# Editing a minibinder against peptidyl-tRNA hydrolase

The target is a eukaryotic peptidyl-tRNA hydrolase.

Target sequence: MNITQILLQTVTDAKQMYADNYKLVLVIRTDLKMGKGKIAAQCAHAAVAAYKAATKYPEFLYAWEKCGQAKITLKVDSENALKEIAKQARTVGLLANIIQDAGHTQVKPGSKTVCAIGPGPAQMIDNVTGHLKLF

Starting binder: SEYERRLFMALVQYKDDKKEARTTLKVVEELIIQLAIENGGDFKLGRYYIKRARRTYRNLKKLIKKVYKQRVKQIKKDNQ

Every structure and every effect on binding described here is computed, not measured.

## The target's N-terminal end

The first design, D17H/V28M, is predicted to bind far more weakly than the starting binder, which is our initial reference. Both positions lie on binder helix 1, where D17 rests against target I3 and V28 against target L7, L8 and V11. The edited binder cannot be placed reliably, so there are no new contacts to read. A longer methionine might crowd that hydrophobic patch, but the histidine could also be responsible.

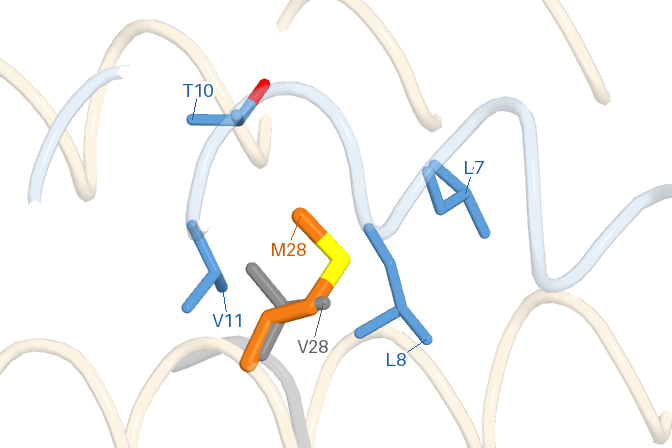
V28M beside target L7, L8, T10 and V11, with the old side chain gray, the new one orange and target residues blue. Each close-up shows one of several predicted models, with close polar atoms joined by dashes; the discussion ignores those that don't recur across predictions.

L63R, on binder helix 2, leaves predicted binding essentially unchanged. Arginine lies against target M1 just as leucine does, presumably using the aliphatic part of its side chain. The reference keeps its leucine.

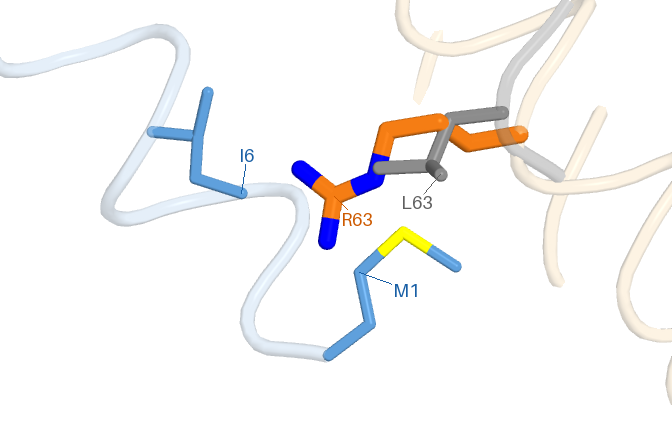
L63R with target M1 and I6.

E20K/L63D also makes no appreciable difference to predicted binding. On helix 1, binder E20 touches target I3 and hydrogen-bonds to the side chain and backbone of target T4. Lysine keeps only the I3 contact, and binder T24 loses its own hydrogen bond to T4. D63 still meets target M1, while binder L60 shifts from target I6 toward M1 and I3. Unless the edits offset each other, these hydrogen bonds seem to contribute little. Neither edit is kept.

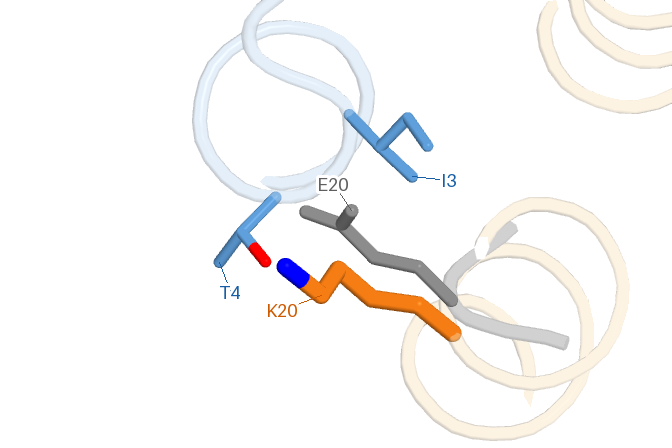
E20K with target I3 and T4.

With E20A alone, predicted binding again holds steady. Alanine only grazes target I3, the bonds from binder positions 20 and 24 to target T4 disappear, and binder L60 trades target I6 for I3. Hydrogen bonds near an interface edge compete with water, which may explain why these are dispensable. E20 stays.

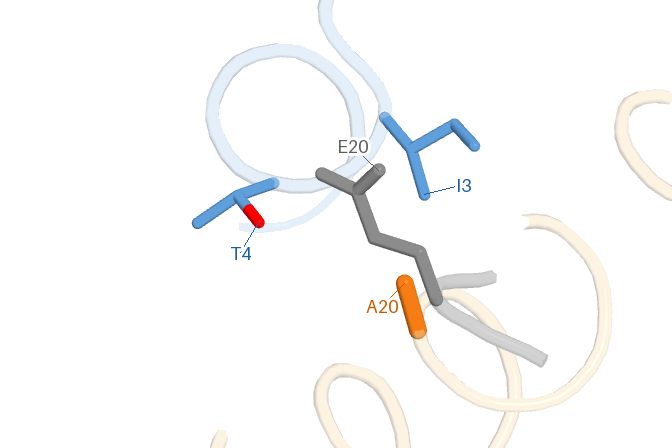
E20A with target I3 and T4.

T24S, a turn further along helix 1, is likewise predicted to be neutral. Serine retains the hydroxyl, the hydrogen bond to target T4 and the contacts with target T4 and L7. Threonine's extra methyl apparently adds little, and the reference is unchanged.

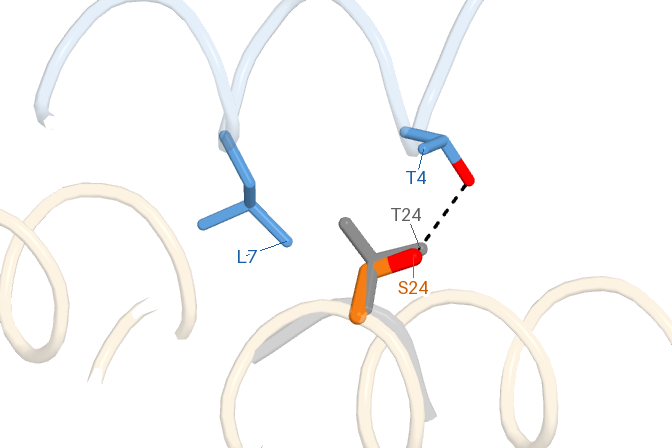
T24S with target T4 and L7.

## The surface around target Y18 and Y62

Y48L/Y49L, on helix 2, is predicted to improve binding and becomes the reference. Binder L48 keeps the tyrosine's contacts with target P58, E59 and Y62, though it cannot hydrogen-bond to E59. Binder Y49 spans target T10, D13, A14 and M17, whereas L49 settles on the more hydrophobic group of A14, M17 and Y18.

The neighbours adjust too. Binder L45 leaves target M17 and binder T56 leaves target L7, while D42, in the binder's loop, gains contact and a hydrogen bond with target Y62, plus a salt bridge to target K66. Smaller side chains may let this end of the binder seat better, although neither leucine can be credited separately.

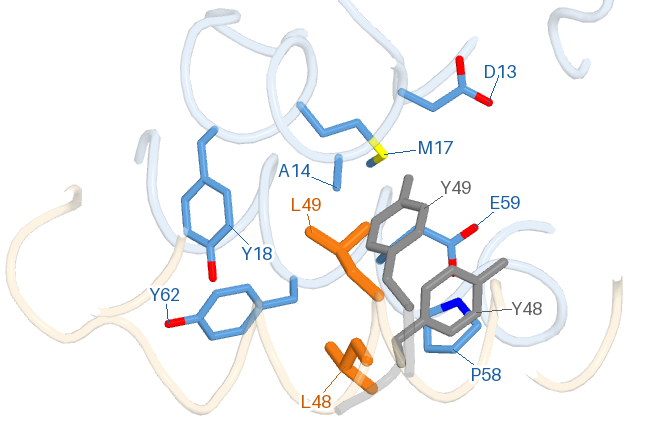
Y48L and Y49L with target D13, A14, M17, Y18, P58, E59 and Y62.

D42N is predicted to impair binding. Asparagine preserves the loop's contact with target Y18, including the backbone hydrogen bond, but loses both target Y62 and the salt bridge to target K66. Since the side chains are almost the same size, the negative charge is probably what matters. D42 stays.

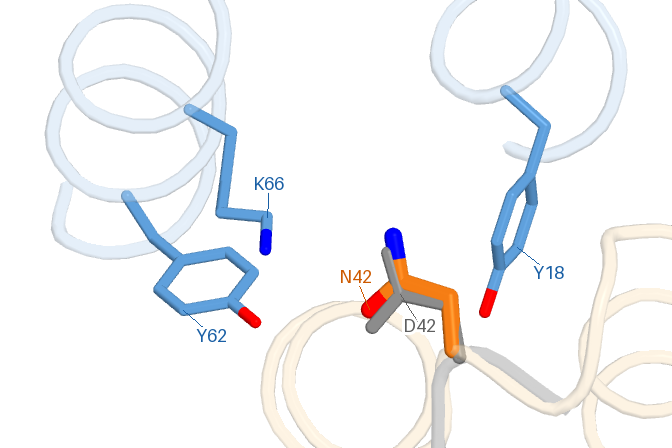
D42N with target Y18, Y62 and K66.

With K44E, near the start of helix 2, the binder is predicted to bind more tightly, and the edit is carried forward. Both lysine and glutamate lie against target Y62, so the contacts do not explain the gain. Longer-range electrostatics might, given that target K66 is in the neighbourhood.

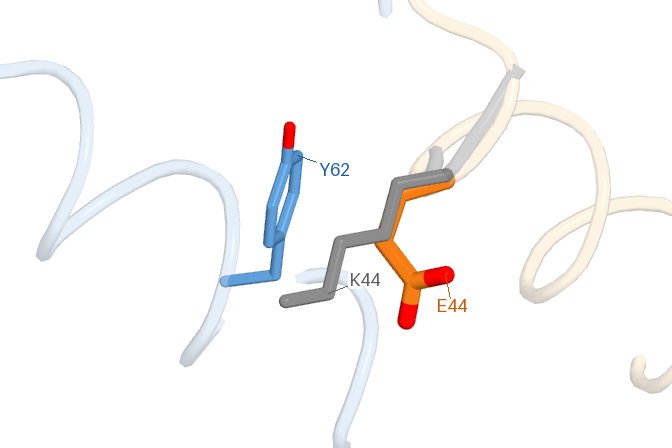
K44E with target Y62.

E44Q is predicted to bind more weakly than this new reference. Glutamine still touches target Y62, although binder I32 loses its contact with target A14. Glutamate has now outperformed both a positive and a neutral side chain, which suggests a preference for negative charge even without a direct salt bridge. E44 is retained.

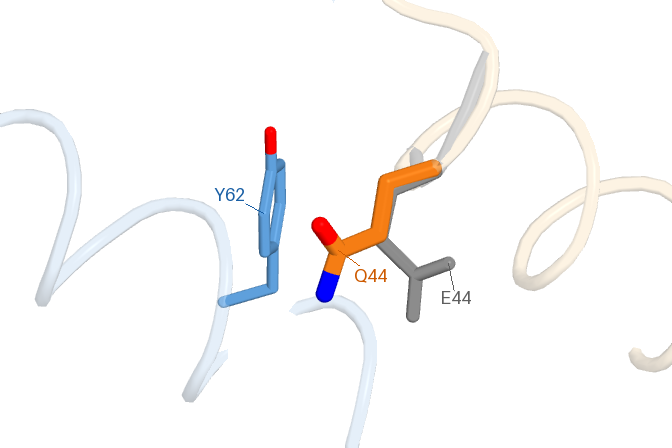
E44Q with target Y62.

Trying L63R on the current reference produces no clear change in predicted binding. At this far end of the interface, arginine again takes over leucine's contact with target M1, and binder L60 now reaches M1 too. The position seems indifferent to the added charge, and the edit is not adopted.

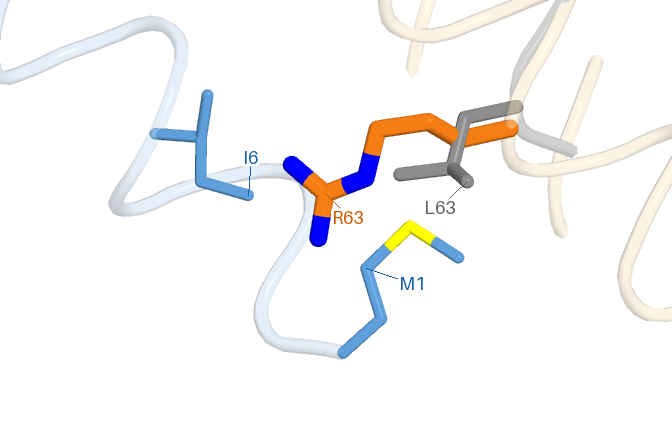
L63R with target M1 and I6.

## The central groove and its borders

I32V, on helix 1, is predicted to impair binding. Isoleucine sits against target A14, while the shorter valine only brushes A14 and T10. Around it, binder L49 loses target M17 and Y18, and binder T56 loses target T10. New contacts from binder V28 to target T10 and binder L45 to target M17, along with a salt bridge from binder R52 to target D13, do not make up the difference. One missing carbon seems enough to unsettle the packing, so I32 stays.

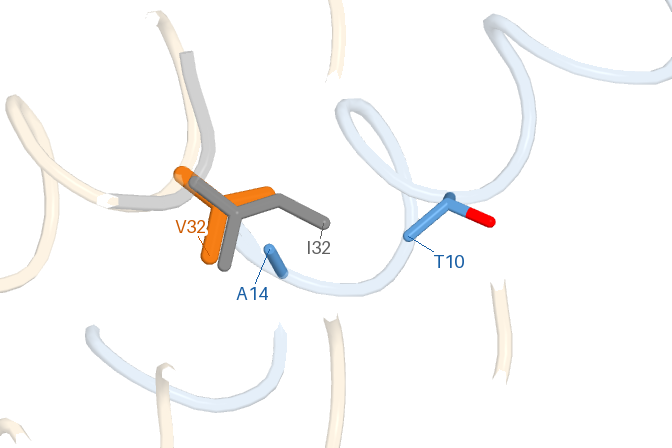
I32V with target T10 and A14.

For L45M, on helix 2, the prediction is tighter binding. Leucine touches target Y18, E59 and Y62; methionine keeps these and extends to target M17 and A63. Its longer, unbranched side chain plausibly fills the space between the two target helices more completely. This design becomes the reference.

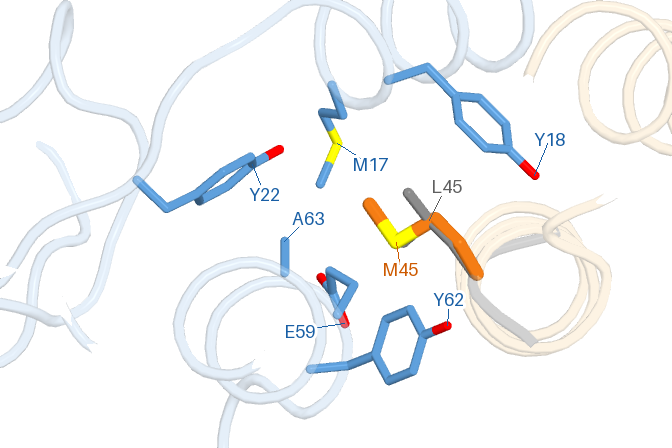
L45M with target M17, Y18, Y22, E59, Y62 and A63.

A36E/L63W is predicted to impair binding severely. Binder A36, on helix 1, hardly reaches target Y18, whereas glutamate presses against it and forms a hydrogen bond. However, binder D42 loses its contact and backbone hydrogen bond with Y18, and binder I32 loses target A14. W63 makes no lasting contact with the target, giving up M1. Since position 63 has tolerated other residues, I suspect that E36 displaces the loop, but the tryptophan cannot be cleared. Both edits are dropped.

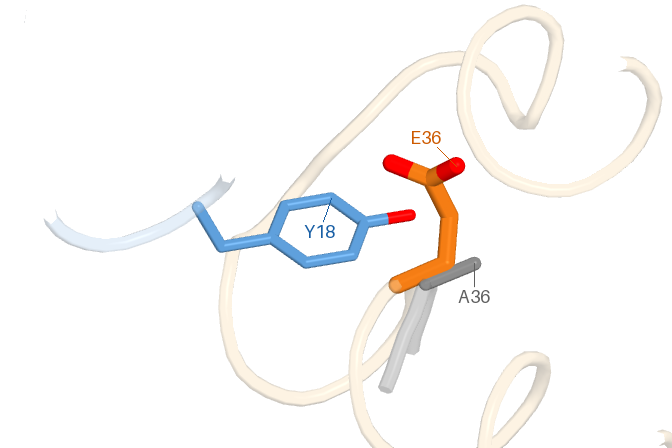
A36E with target Y18.

L35W also gives much weaker predicted binding. On helix 1, leucine nestles against target A14, K15 and Y18. Tryptophan keeps K15 and Y18 but misses A14, and binder D42 no longer lies against Y18. The indole is probably too large to sit as deeply, and L35 stays.

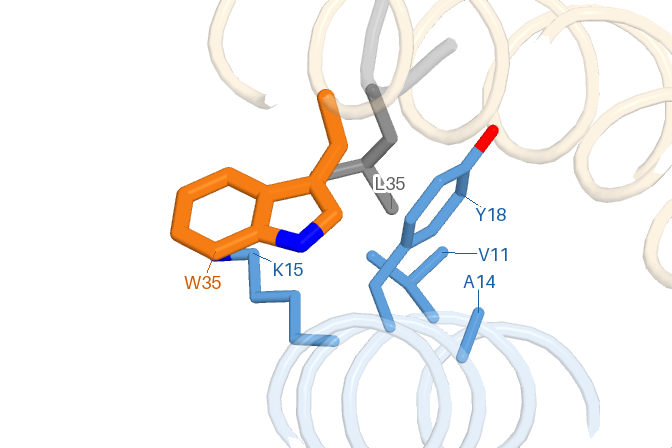
L35W with target V11, A14, K15 and Y18.

A large loss of binding is predicted for I32W. Tryptophan keeps isoleucine's contact with target A14 and adds T10, while target E59 exchanges binder M45 for binder L49 as a partner. The contacts alone hardly explain so large a drop. With valine also disfavoured, I read this as a space of rather exact size, which valine underfills and tryptophan overfills. The reference keeps I32.

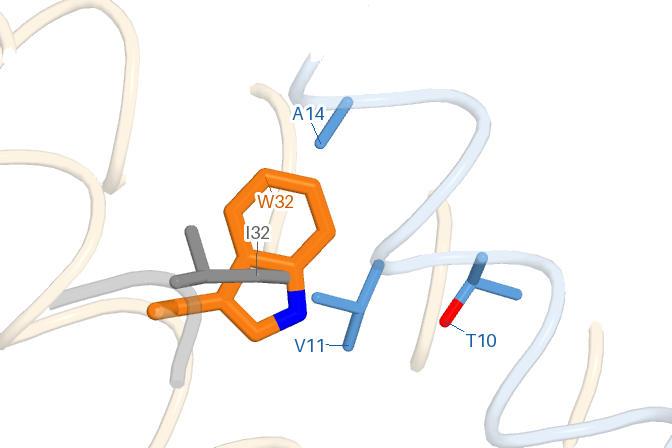
I32W with target T10, V11 and A14.

The L49F design is predicted to bind far more weakly. Phenylalanine retains target A14 and M17 but gives up Y18, spreading toward target T10, D13 and E59 much like the original tyrosine. Binder I32 loses target A14, binder M45 loses target E59, and binder R52 moves from target M17 toward D13. The ring touches more residues yet seems to disturb its neighbours. L49 is kept, and the result supports a preference for leucine over an aromatic here.

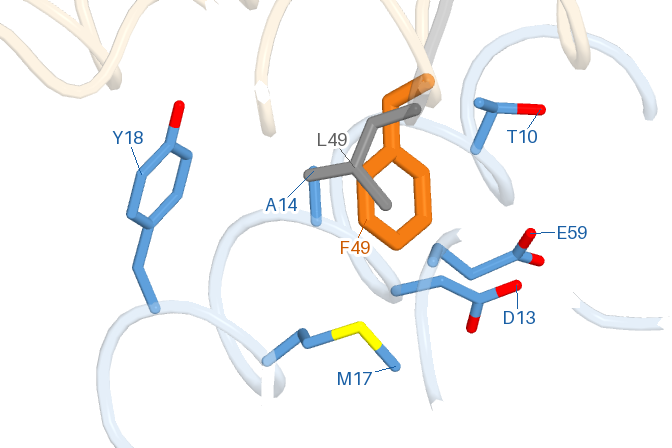
L49F with target T10, D13, A14, M17, Y18 and E59.

V28A/L48K is predicted to impair binding sharply. Valine's contacts with target L7, L8 and V11 give way to alanine's glancing ones with L7, T10 and V11. On helix 2, K48 touches target P58, E59 and Y62 as leucine does, without forming a salt bridge to E59. Lost hydrophobic packing at binder position 28 is a reasonable explanation, though the new charge at 48 may contribute. Neither edit is carried forward.

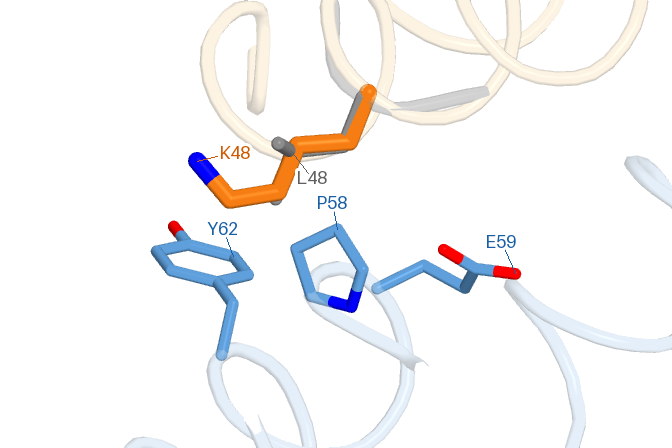
L48K with target P58, E59 and Y62.

## The rim near target M1 and L7

V67K, further along helix 2, has no evident effect on predicted binding. Valine and lysine both merely skim target M1, so the charge can probably remain in solvent. The reference stays as it is.

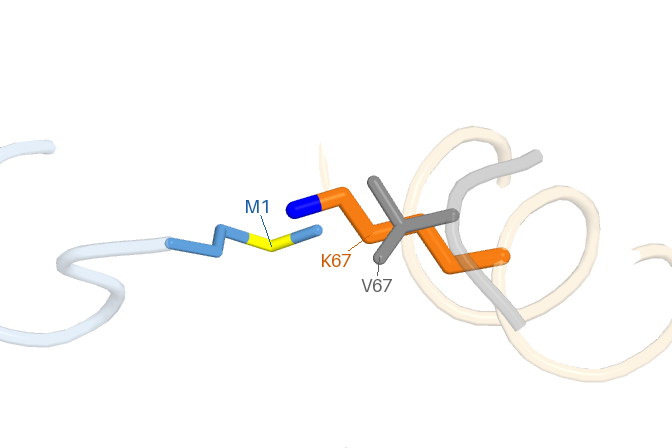
V67K with target M1.

Predicted binding is also about level with L25M, on helix 1. Like leucine, methionine makes only marginal contact with target L7, so its extra reach finds no apparent use. The edit is not kept.

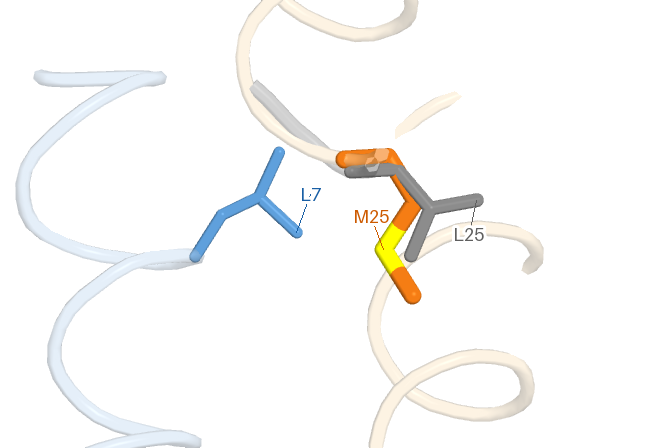
L25M with target L7.

## The interface as a whole

The best design overall carries K44E/L45M/Y48L/Y49L. It is predicted to bind far more tightly than the starting binder, with a confidently modelled interface.

Final binder: SEYERRLFMALVQYKDDKKEARTTLKVVEELIIQLAIENGGDFEMGRLLIKRARRTYRNLKKLIKKVYKQRVKQIKKDNQ

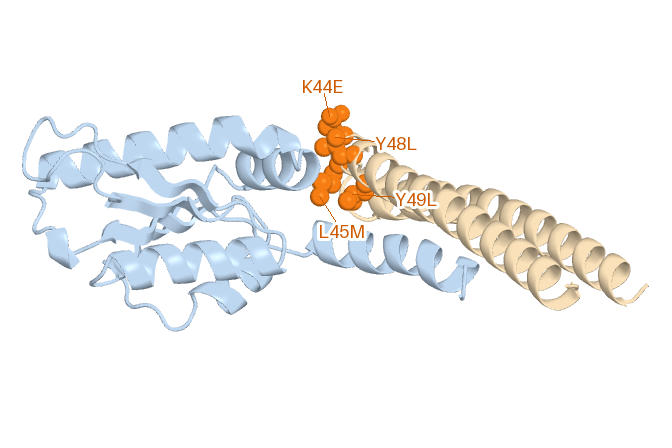
The final complex, with the target pale blue, the binder pale orange and side chains that differ from the start as orange spheres.

The predictions favor closely fitted, non-aromatic hydrophobic side chains around target A14, M17, Y18 and Y62. On the binder, that means isoleucine at 32, leucine at 35 and 49, and methionine at 45. V28 against target L7, L8 and V11, and L48 against target P58, E59 and Y62, also look worth preserving, although both positions were edited only in pairs.

They also favor negative charge at binder positions 42 and 44, near target Y62 and K66, with the loop's backbone hydrogen bond to target Y18 intact. Toward the target's N-terminus, binder positions 20, 24, 25, 63 and 67 accept the single edits tried, with no predicted gain.

What the predictions disfavor is aromatic bulk at binder positions 32, 35 and 49, a shorter side chain at 32, neutral amides in place of the acids at 42 and 44, and possibly a long side chain at 36. Extra contacts appear useful only when they leave the surrounding packing in place.